# Substitutions in a nanobody designed against an Alloprevotella pyrophosphokinase

The target was 2-amino-4-hydroxy-6-hydroxymethyldihydropteridine pyrophosphokinase from Alloprevotella.

Target sequence: MQLLIALGANVGSRANTLRAALAALTAEVGSIVRCSSFYETKPEGFQSPHAFLNAVALFETTLSAPSILGCTQNIEQRLGRKTKSSNGIYHDRPIDIDLLALGDTICRTQDLTLPHPHLAERRFVLEPLTEILPDWRHPVTHATATEMLKRI

Starting nanobody, numbered sequentially along the chain: EVQLVESGGGLVQPGGSLRLSCAASGFTFSRYFMAWYRQAPGKGRELVAGINSNGFTAYADSVKGRFTISRDNAKNTLYLQMNSLRPEDTAVYYCAAINFEPGRSGTIDKYWGQGTLVTVSS

Predicted structure:
Amino acid sequence: MQLLIALGANVGSRANTLRAALAALTAEVGSIVRCSSFYETKPEGFQSPHAFLNAVALFETTLSAPSILGCTQNIEQRLGRKTKSSNGIYHDRPIDIDLLALGDTICRTQDLTLPHPHLAERRFVLEPLTEILPDWRHPVTHATATEMLKRI
Amino acid sequence: EVQLVESGGGLVQPGGSLRLSCAASGFTFSRYFMAWYRQAPGKGRELVAGINSNGFTAYADSVKGRFTISRDNAKNTLYLQMNSLRPEDTAVYYCAAINFEPGRSGTIDKYWGQGTLVTVSS
């Protein structure tokens, strides 16, 4: 079953954080099939050096949606978890791993909505998605990734 | 051009240990996610362990605590230390290199070695 994942990182070595997340997903969730370029998005309103890197990746998985969510949450914790020194001072490297879609699954629970409710509204999702899967169809609306990107 | 050459397989008794090596050439080793996969007879390939360019490691649940993946970027060599081996660890073990920097159209470069046989048997 095809799993679409959105990734984002905005602190520290952002590209290395994305690669670590992709490695963990490949080991624990499924086989990687495609991955977008890493897109940089500058924060608005503040002059911060901590712009986001965003990517979308396609995996083949046999896991259920709840199992995938459990895995991705664990991966986020491990990659963004504070590791205390003897002084208790460490740098966090936050990573966001969002489930966009799992085949044609439509799911609405307290913990998970599939397809992702904001997928069609986010350029930082739709640009990378359109790069790797321009003809991918939204499971509810049936719009292609290209069509969704054009509308925003 | 890209070559991955495994060594260190063999016959070992249950509870024993082996160390696998994978010599790599033809690409920038330090930039790749390196992994060990295995394939038992009649089964598909499964990931055993992976290590990214920064040294982050991931393991299949079946091998956690028994196997240790490591890499030496100066020698372009990947290792798998396998301890407390069990008969169910019997498989051909493959070295793999995966570049998470996407190619044109988002394709993922994956390279495979020829494999080395590990047999765990009395």
């Amino acid at each position: 079953m095809q799993l679409l994942i959105a990734l984002g990182a905005n602190v520290g070595s952002r590209a290395n954080t994305l690669r670590a997340a992709l490695a963990a997903l490949t080991a624990e969730v499924g086989s990687i099939v495609r991955c977008s370029s890493f897109y940089e998005t500058k924060p608005e309103g503040f002059q911060s050096p901590h712009a986001f890197l965003n990517a979308v990746a396609l995996f083949e998985t046999t896991l259920s949606a709840p199992s995938i969510l459990g895995c991705t949450q664990n991966i986020e914790q491990r990659l963004g978890r504070k590791t205390k020194s003897s002084n208790g001072i460490y740098h966090d490297r936050p990573i966001d791993i969002d489930l966009l879609a799992l085949g044609d699954t439509i799911c609405r629970t307290q913990d998970l909505t599939l397809p992702h409710p904001h997928l069609a509204e986010r350029r930082f999702v739709l640009e990378p998605l359109t790069e790797i899967l321009p003809d991918w169809r939204h499971p509810v609306t049936h719009a292609t990734a290209t069509e969704m990107l054009k509308r925003i | 051009e890209v070559q991955l050459v495994e060594s260190g397989g063999g016959l070992v008794q249950p509870g024993g240990s082996l160390r696998l090596s994978c010599a790599a050439s033809g690409f920038t080793f330090s930039r790749y996610f390196m992994a060990w996969y295995r394939q038992a007879p009649g089964k598909g390939r499964e990931l055993v362990a992976g290590i990214n360019s920064n040294g982050f490691t991931a393991y299949a649940d079946s091998v956690k605590g028994r196997f240790t993946i490591s890499r030496d970027n100066a020698k372009n060599t990947l290792y798998l230390q396998m301890n407390s081996l069990r008969p169910e660890d019997t498989a051909v073990y493959y070295c793999a290199a995966i570049n998470f920097e996407p190619g044109r159209s988002g394709t993922i470069d994956k390279y495979w070695g020829q494999g080395t046989l590990v047999t765990v048997s009395s």

All structures, and all judgments of whether a substitution strengthened, weakened or preserved binding, were computed rather than measured.

## G to I at position 106

In the starting design, the first incumbent, G106 of CDR3 formed a backbone-to-backbone hydrogen bond with target C35. The predicted binding outlook for isoleucine here was strongly negative. The mutant could not be placed reliably on the target. A branched side chain probably left the two backbones too little room to approach each other.

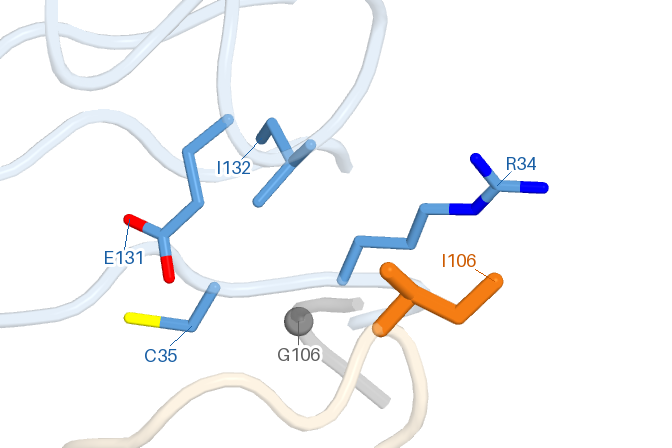
G to I at position 106, with the old residue in gray, the new side chain in orange and target R34, C35, E131 and I132 in blue. In every panel, a dashed line is a polar contact in that particular model; only those that persist from model to model count as bonds in the text.

## F to Y at position 100, P to D at 102 and I to F at 108

Within CDR3, F100 lay against target L22, A23 and I32, P102 against target C35 and S36, and I108 against target I32, R34 and C35. When tyrosine, aspartate and phenylalanine replaced them, modelled binding dropped. No dependable complex emerged, and this mutant alone could not apportion the loss among its substitutions.

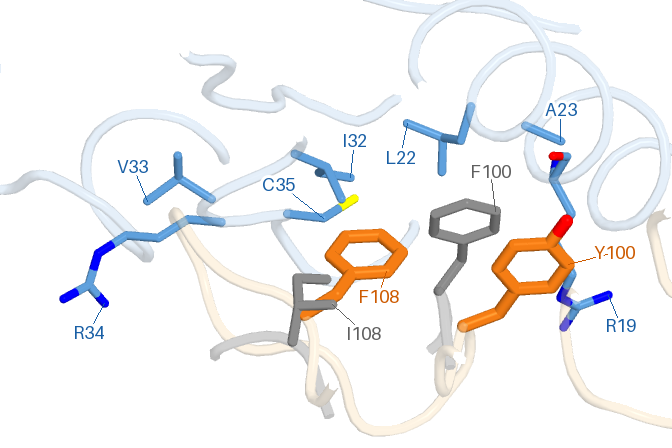
F to Y at position 100 and I to F at 108, laid onto the incumbent's pose beside target R19, L22, A23 and I32 to C35.

## F to Y at position 100

Made alone, this substitution added a hydroxyl to the binder ring that rested on target L22, A23 and I32. Judged against the incumbent, it conferred greatly diminished predicted binding. The new contacts could not be assigned, but a polar group may have been costly to bury among these nonpolar residues. The contacts did not explain why the preceding triple mutant, which shared this tyrosine, suffered less.

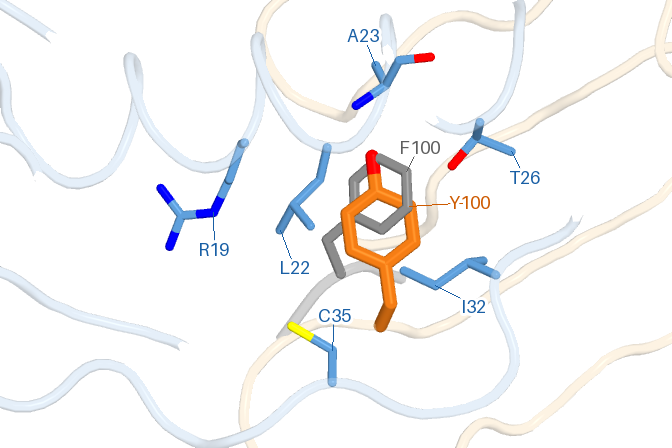
F to Y at position 100, with target R19, L22, A23, T26, I32 and C35.

## F to I at position 33

F33 in CDR1 rested on A23 in a target helix. Isoleucine was predicted to leave the nanobody a much poorer binder than the incumbent. Its position on the target became uncertain. Because alanine projects so little from a helix, covering it may have required the reach and flat face of phenylalanine.

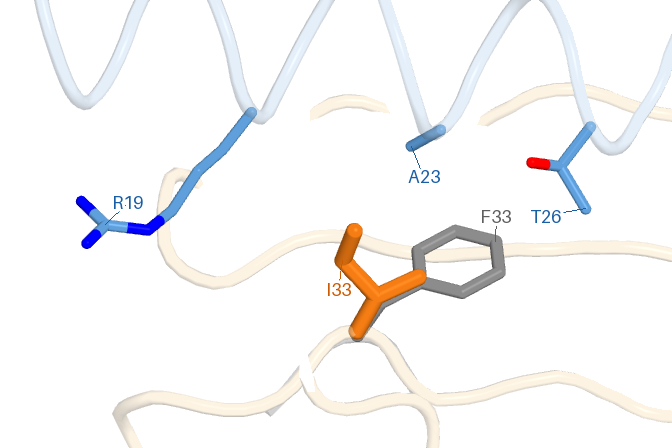
F to I at position 33, with target R19, A23 and T26.

## I to F at position 108

Binder I108 lay along a target strand, contacting I32, R34 and C35. Phenylalanine, now introduced alone, made the nanobody bind worse in the model. The calculation gave no trustworthy arrangement of the two proteins, and the rigid ring possibly fitted the strand surface less well than an aliphatic chain.

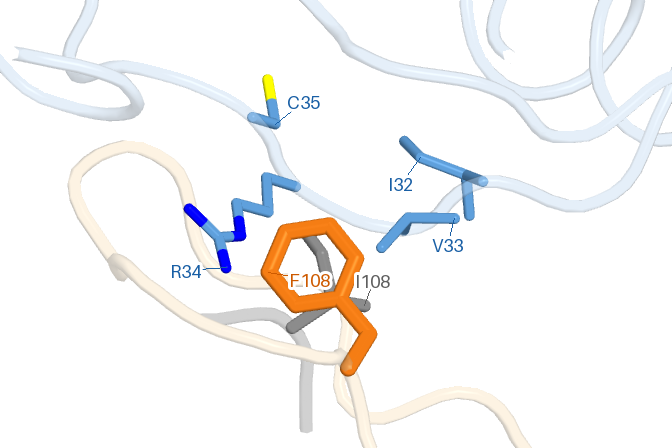
I to F at position 108, with target I32, V33, R34 and C35.

## S to A at position 53, N to I at 54 and G to A at 106

S53 and N54 in CDR2 only grazed target N16, while binder G106 was hydrogen-bonded to target C35. The mutant replacing all three was expected to bind far less tightly than the incumbent. Its interface was unresolved. Crowding at position 106 would agree with the earlier isoleucine result, although the loss of the polar CDR2 side chains could also have contributed.

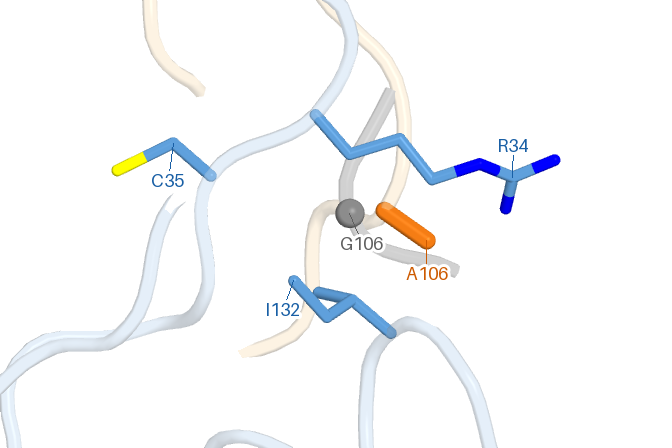
G to A at position 106, with target R34, C35 and I132.

## F to Y at position 56, S to G at 105 and G to V at 106

F56 in CDR2 contacted target A20 and L79. In CDR3, the backbones of S105 and G106 were hydrogen-bonded to target R34 and C35, respectively. The computed binding outlook for the combined substitutions was negative. No reliable binding geometry was found. Valine at 106 or a hydroxyl near the nonpolar target patch could have been responsible, but neither was isolated.

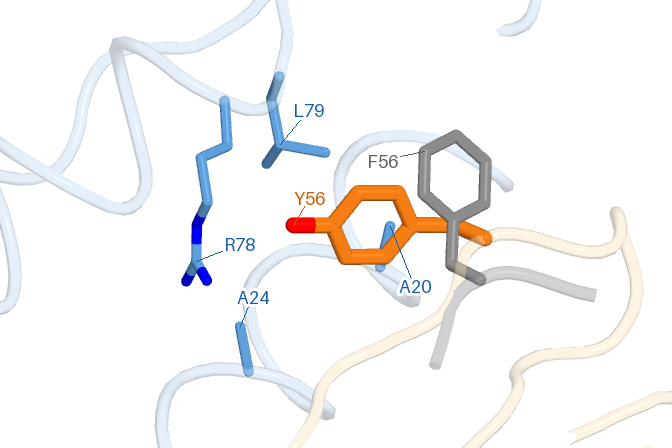
F to Y at position 56, with target A20, A24, R78 and L79.

## N to H at position 54

Binder N54 made only glancing contact with target N16. With histidine in its place, binding fell according to the model. The mutant had no well-defined placement, and so light an original contact offered little explanation for the loss.

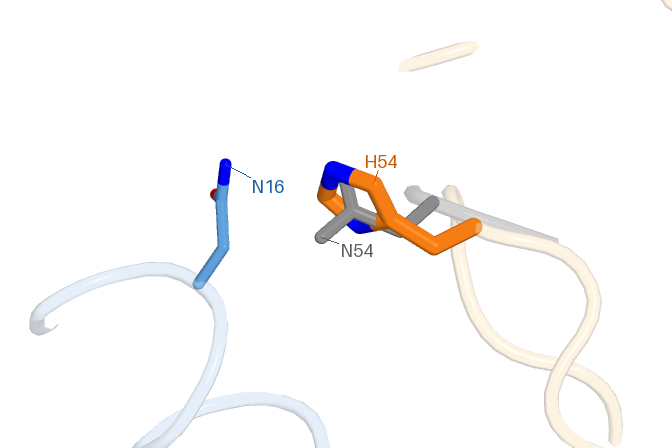
N to H at position 54, with target N16.

## P to A at position 102

P102 in CDR3 sat against target C35 and S36, where a strand gave way to a loop. Relative to the incumbent, alanine conferred weaker predicted binding. Its contacts remained undetermined. Proline restricts the backbone as well as supplying nonpolar surface, so its removal may have both loosened CDR3 and reduced packing.

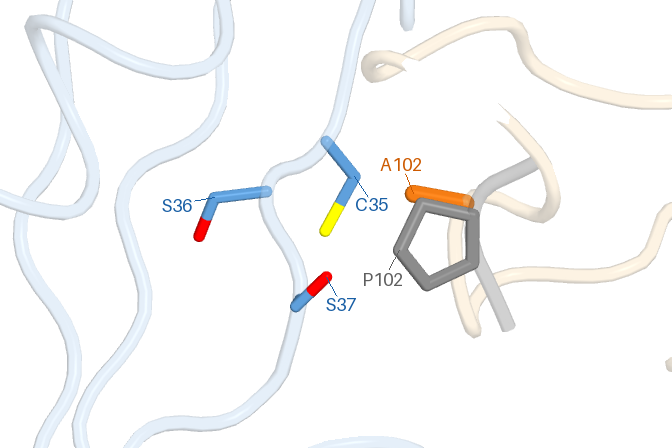
P to A at position 102, with target C35, S36 and S37.

## S to G at position 105

Binder S105 used its backbone to form a hydrogen bond with target R34. Glycine alone was predicted to make the nanobody a better binder, and this mutant replaced the starting design as the incumbent.

G105 kept the hydrogen bond, while binder P102 lost contact with target S36 and binder I108 with target C35. These contacts did not account for the gain. Glycine may have let the loop adopt a less strained backbone conformation. The same substitution had appeared in an unfavorable triple mutant, where its companions presumably outweighed it.

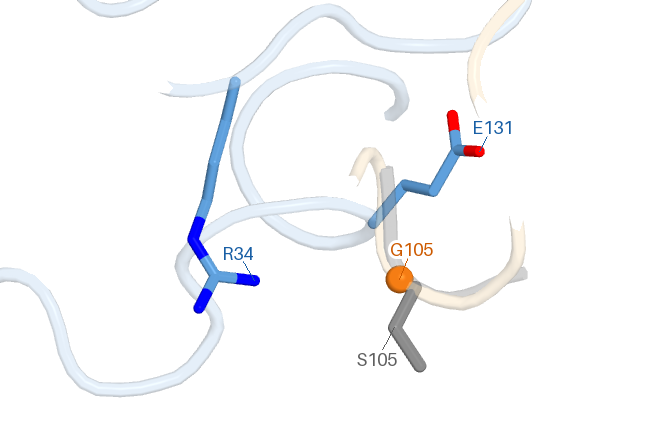
S to G at position 105, with target R34 and E131.

## I to M at position 108

In the new incumbent, I108 contacted target I32 and R34. Methionine made the computed binding worse. M108 reached the same residues, but the backbone hydrogen bond between binder G106 and target C35 disappeared. The longer, more flexible side chain may have shifted CDR3 enough to disturb that pairing.

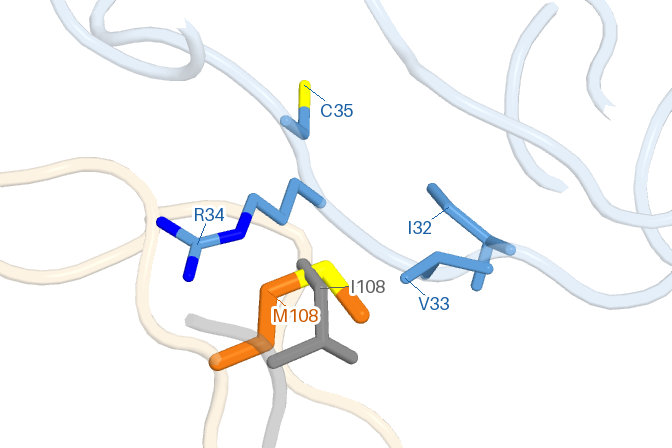
I to M at position 108, with target I32, V33, R34 and C35.

## A to V at position 58

A58 in CDR2 scarcely reached target A24, A27 and E28. The valine mutant was expected to bind far more tightly than the incumbent, and it was carried forward with G105 retained.

V58 nestled against target A23, A24 and A27. Nearby, binder N52 gained contact with target R19 and a hydrogen bond to its backbone. Binder F56 exchanged its contact with target A24 for one with A23, and framework L47 lost contact with target T26. The added methyl groups of valine probably filled space over the alanine-rich helix face and helped CDR2 settle against it.

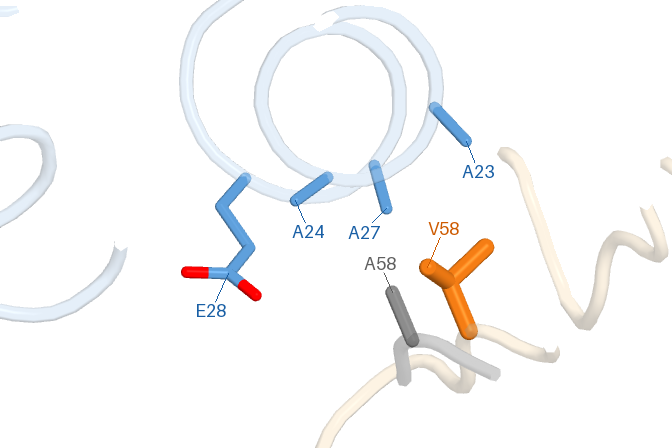
A to V at position 58, with target A23, A24, A27 and E28.

## I to Y at position 108

With V58 in place, binder I108 touched target I32, R34 and C35. Tyrosine was predicted to leave the nanobody a far poorer binder than the incumbent. No credible complex was obtained. Together with the phenylalanine mutant, this suggested that aromatic rings were too bulky for the space beside the strand.

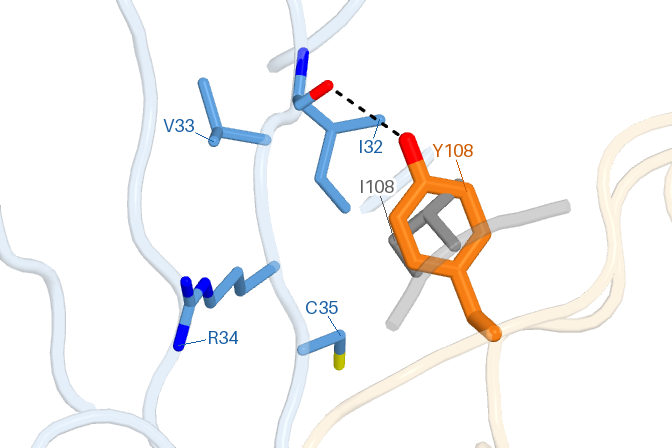
I to Y at position 108, with target I32, V33, R34 and C35.

## N to L at position 52, N to D at 54 and E to R at 101

Binder N52 contacted target R19 and hydrogen-bonded to its backbone, binder N54 lay against target N16, and binder E101 formed a salt bridge with target R19. Leucine, aspartate and arginine together made the nanobody bind better in the model, and all three passed into the new incumbent.

L52 spread over target R19, A20 and A23, and D54 formed a salt bridge with target R93. R101, however, placed a positive charge near the likewise positive target R19. Binder F100 gained contact with target R19, while binder I108 lost target C35. The added nonpolar packing and new salt bridge plausibly outweighed the lost polar interactions and the repulsion, but no substitution was tested separately.

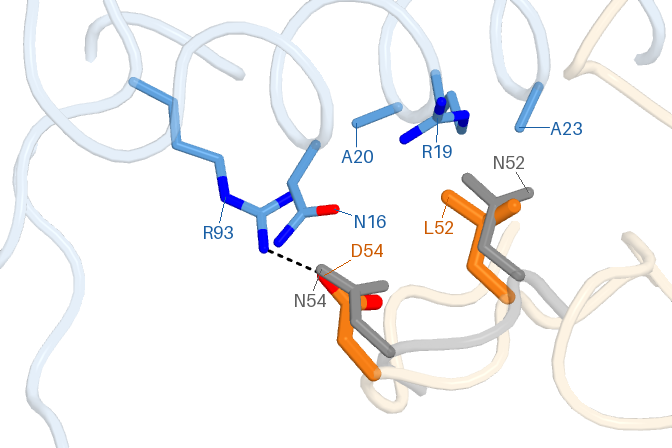
N to L at position 52 and N to D at 54, with target N16, R19, A20, A23 and R93.

## I to L at position 108

Binder I108 now rested on target I32 and R34. The leucine mutant was expected to bind about as well as the incumbent, which was retained. L108 kept those contacts and also reached target C35, without evident benefit. Leucine probably served equally well because it matches isoleucine in volume and branched aliphatic character.

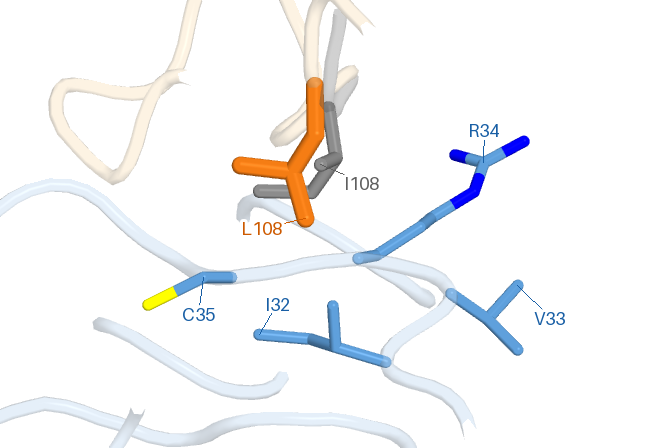
I to L at position 108, with target I32, V33, R34 and C35.

## F to K at position 33, L to E at 52 and I to V at 108

In the binder, F33 covered target A23, L52 covered target R19, A20 and A23, and I108 met target I32 and R34. The predicted binding outlook for lysine, glutamate and valine at these positions was strongly negative. The mutant could not be positioned with any certainty. Burying charges against the largely nonpolar helix face was a likely cause, although the effect of the smaller valine could not be separated.

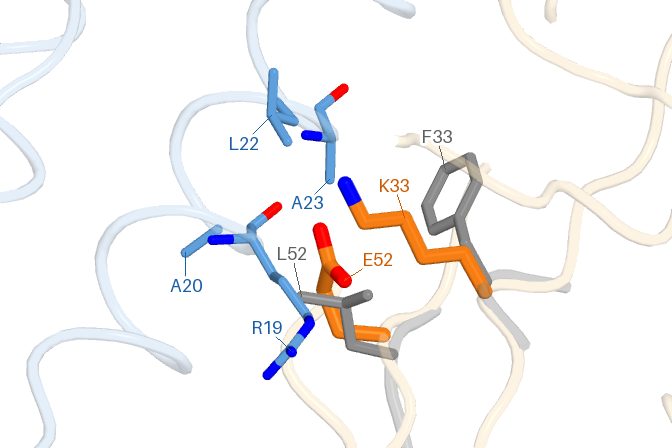
L to E at position 52 and F to K at 33, laid onto the incumbent's pose beside target R19, A20, L22 and A23.

## The highest-ranked design

The final incumbent combined N to L at position 52, N to D at 54, A to V at 58, E to R at 101 and S to G at 105. It was predicted to bind far better than the starting design, and its interface was modelled with confidence.

Final sequence: EVQLVESGGGLVQPGGSLRLSCAASGFTFSRYFMAWYRQAPGKGRELVAGILSDGFTVYADSVKGRFTISRDNAKNTLYLQMNSLRPEDTAVYYCAAINFRPGRGGTIDKYWGQGTLVTVSS

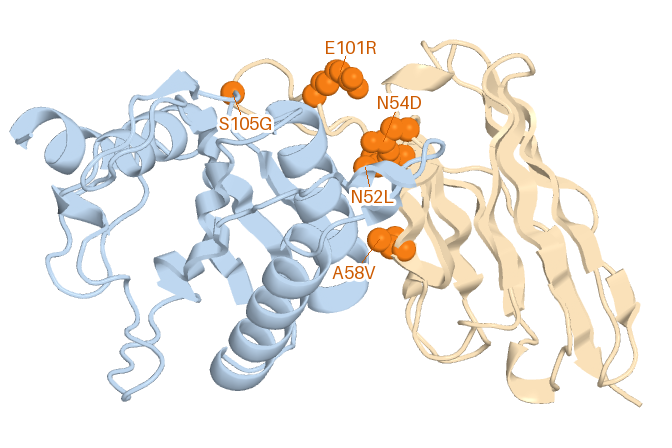
The whole final complex, with the target in pale blue, the binder in pale orange and the side chains that differ from the start as orange spheres.

## What the predictions favored for this target

The predictions favored close nonpolar coverage of the target helix around A20, A23, A24 and A27. The binder supplied this through aromatic F33, F56 and F100 and aliphatic L47, L52 and V58, with valine at 58 giving the largest gain from a single substitution. Binder D54 paired with target R93, although it was favored only as part of a group with L52 and R101. Given its proximity to target R19, arginine at 101 was not established as a preference.

Along the target strand from I32 to C35, the favored CDR3 had proline at 102, glycine at 105 and 106, and isoleucine or leucine at 108. Binder G106 paired with the backbone of target C35, and binder K110, which was never varied, hydrogen-bonded to the backbone of target I32.

The predictions argued against tyrosine at binder position 100, isoleucine at 33, histidine at 54, alanine at 102, and methionine or an aromatic ring at 108. Charges at 33 and 52 also looked unfavorable, though they were tested only in combination, and every mutant that put a side chain at 106 ranked below its incumbent.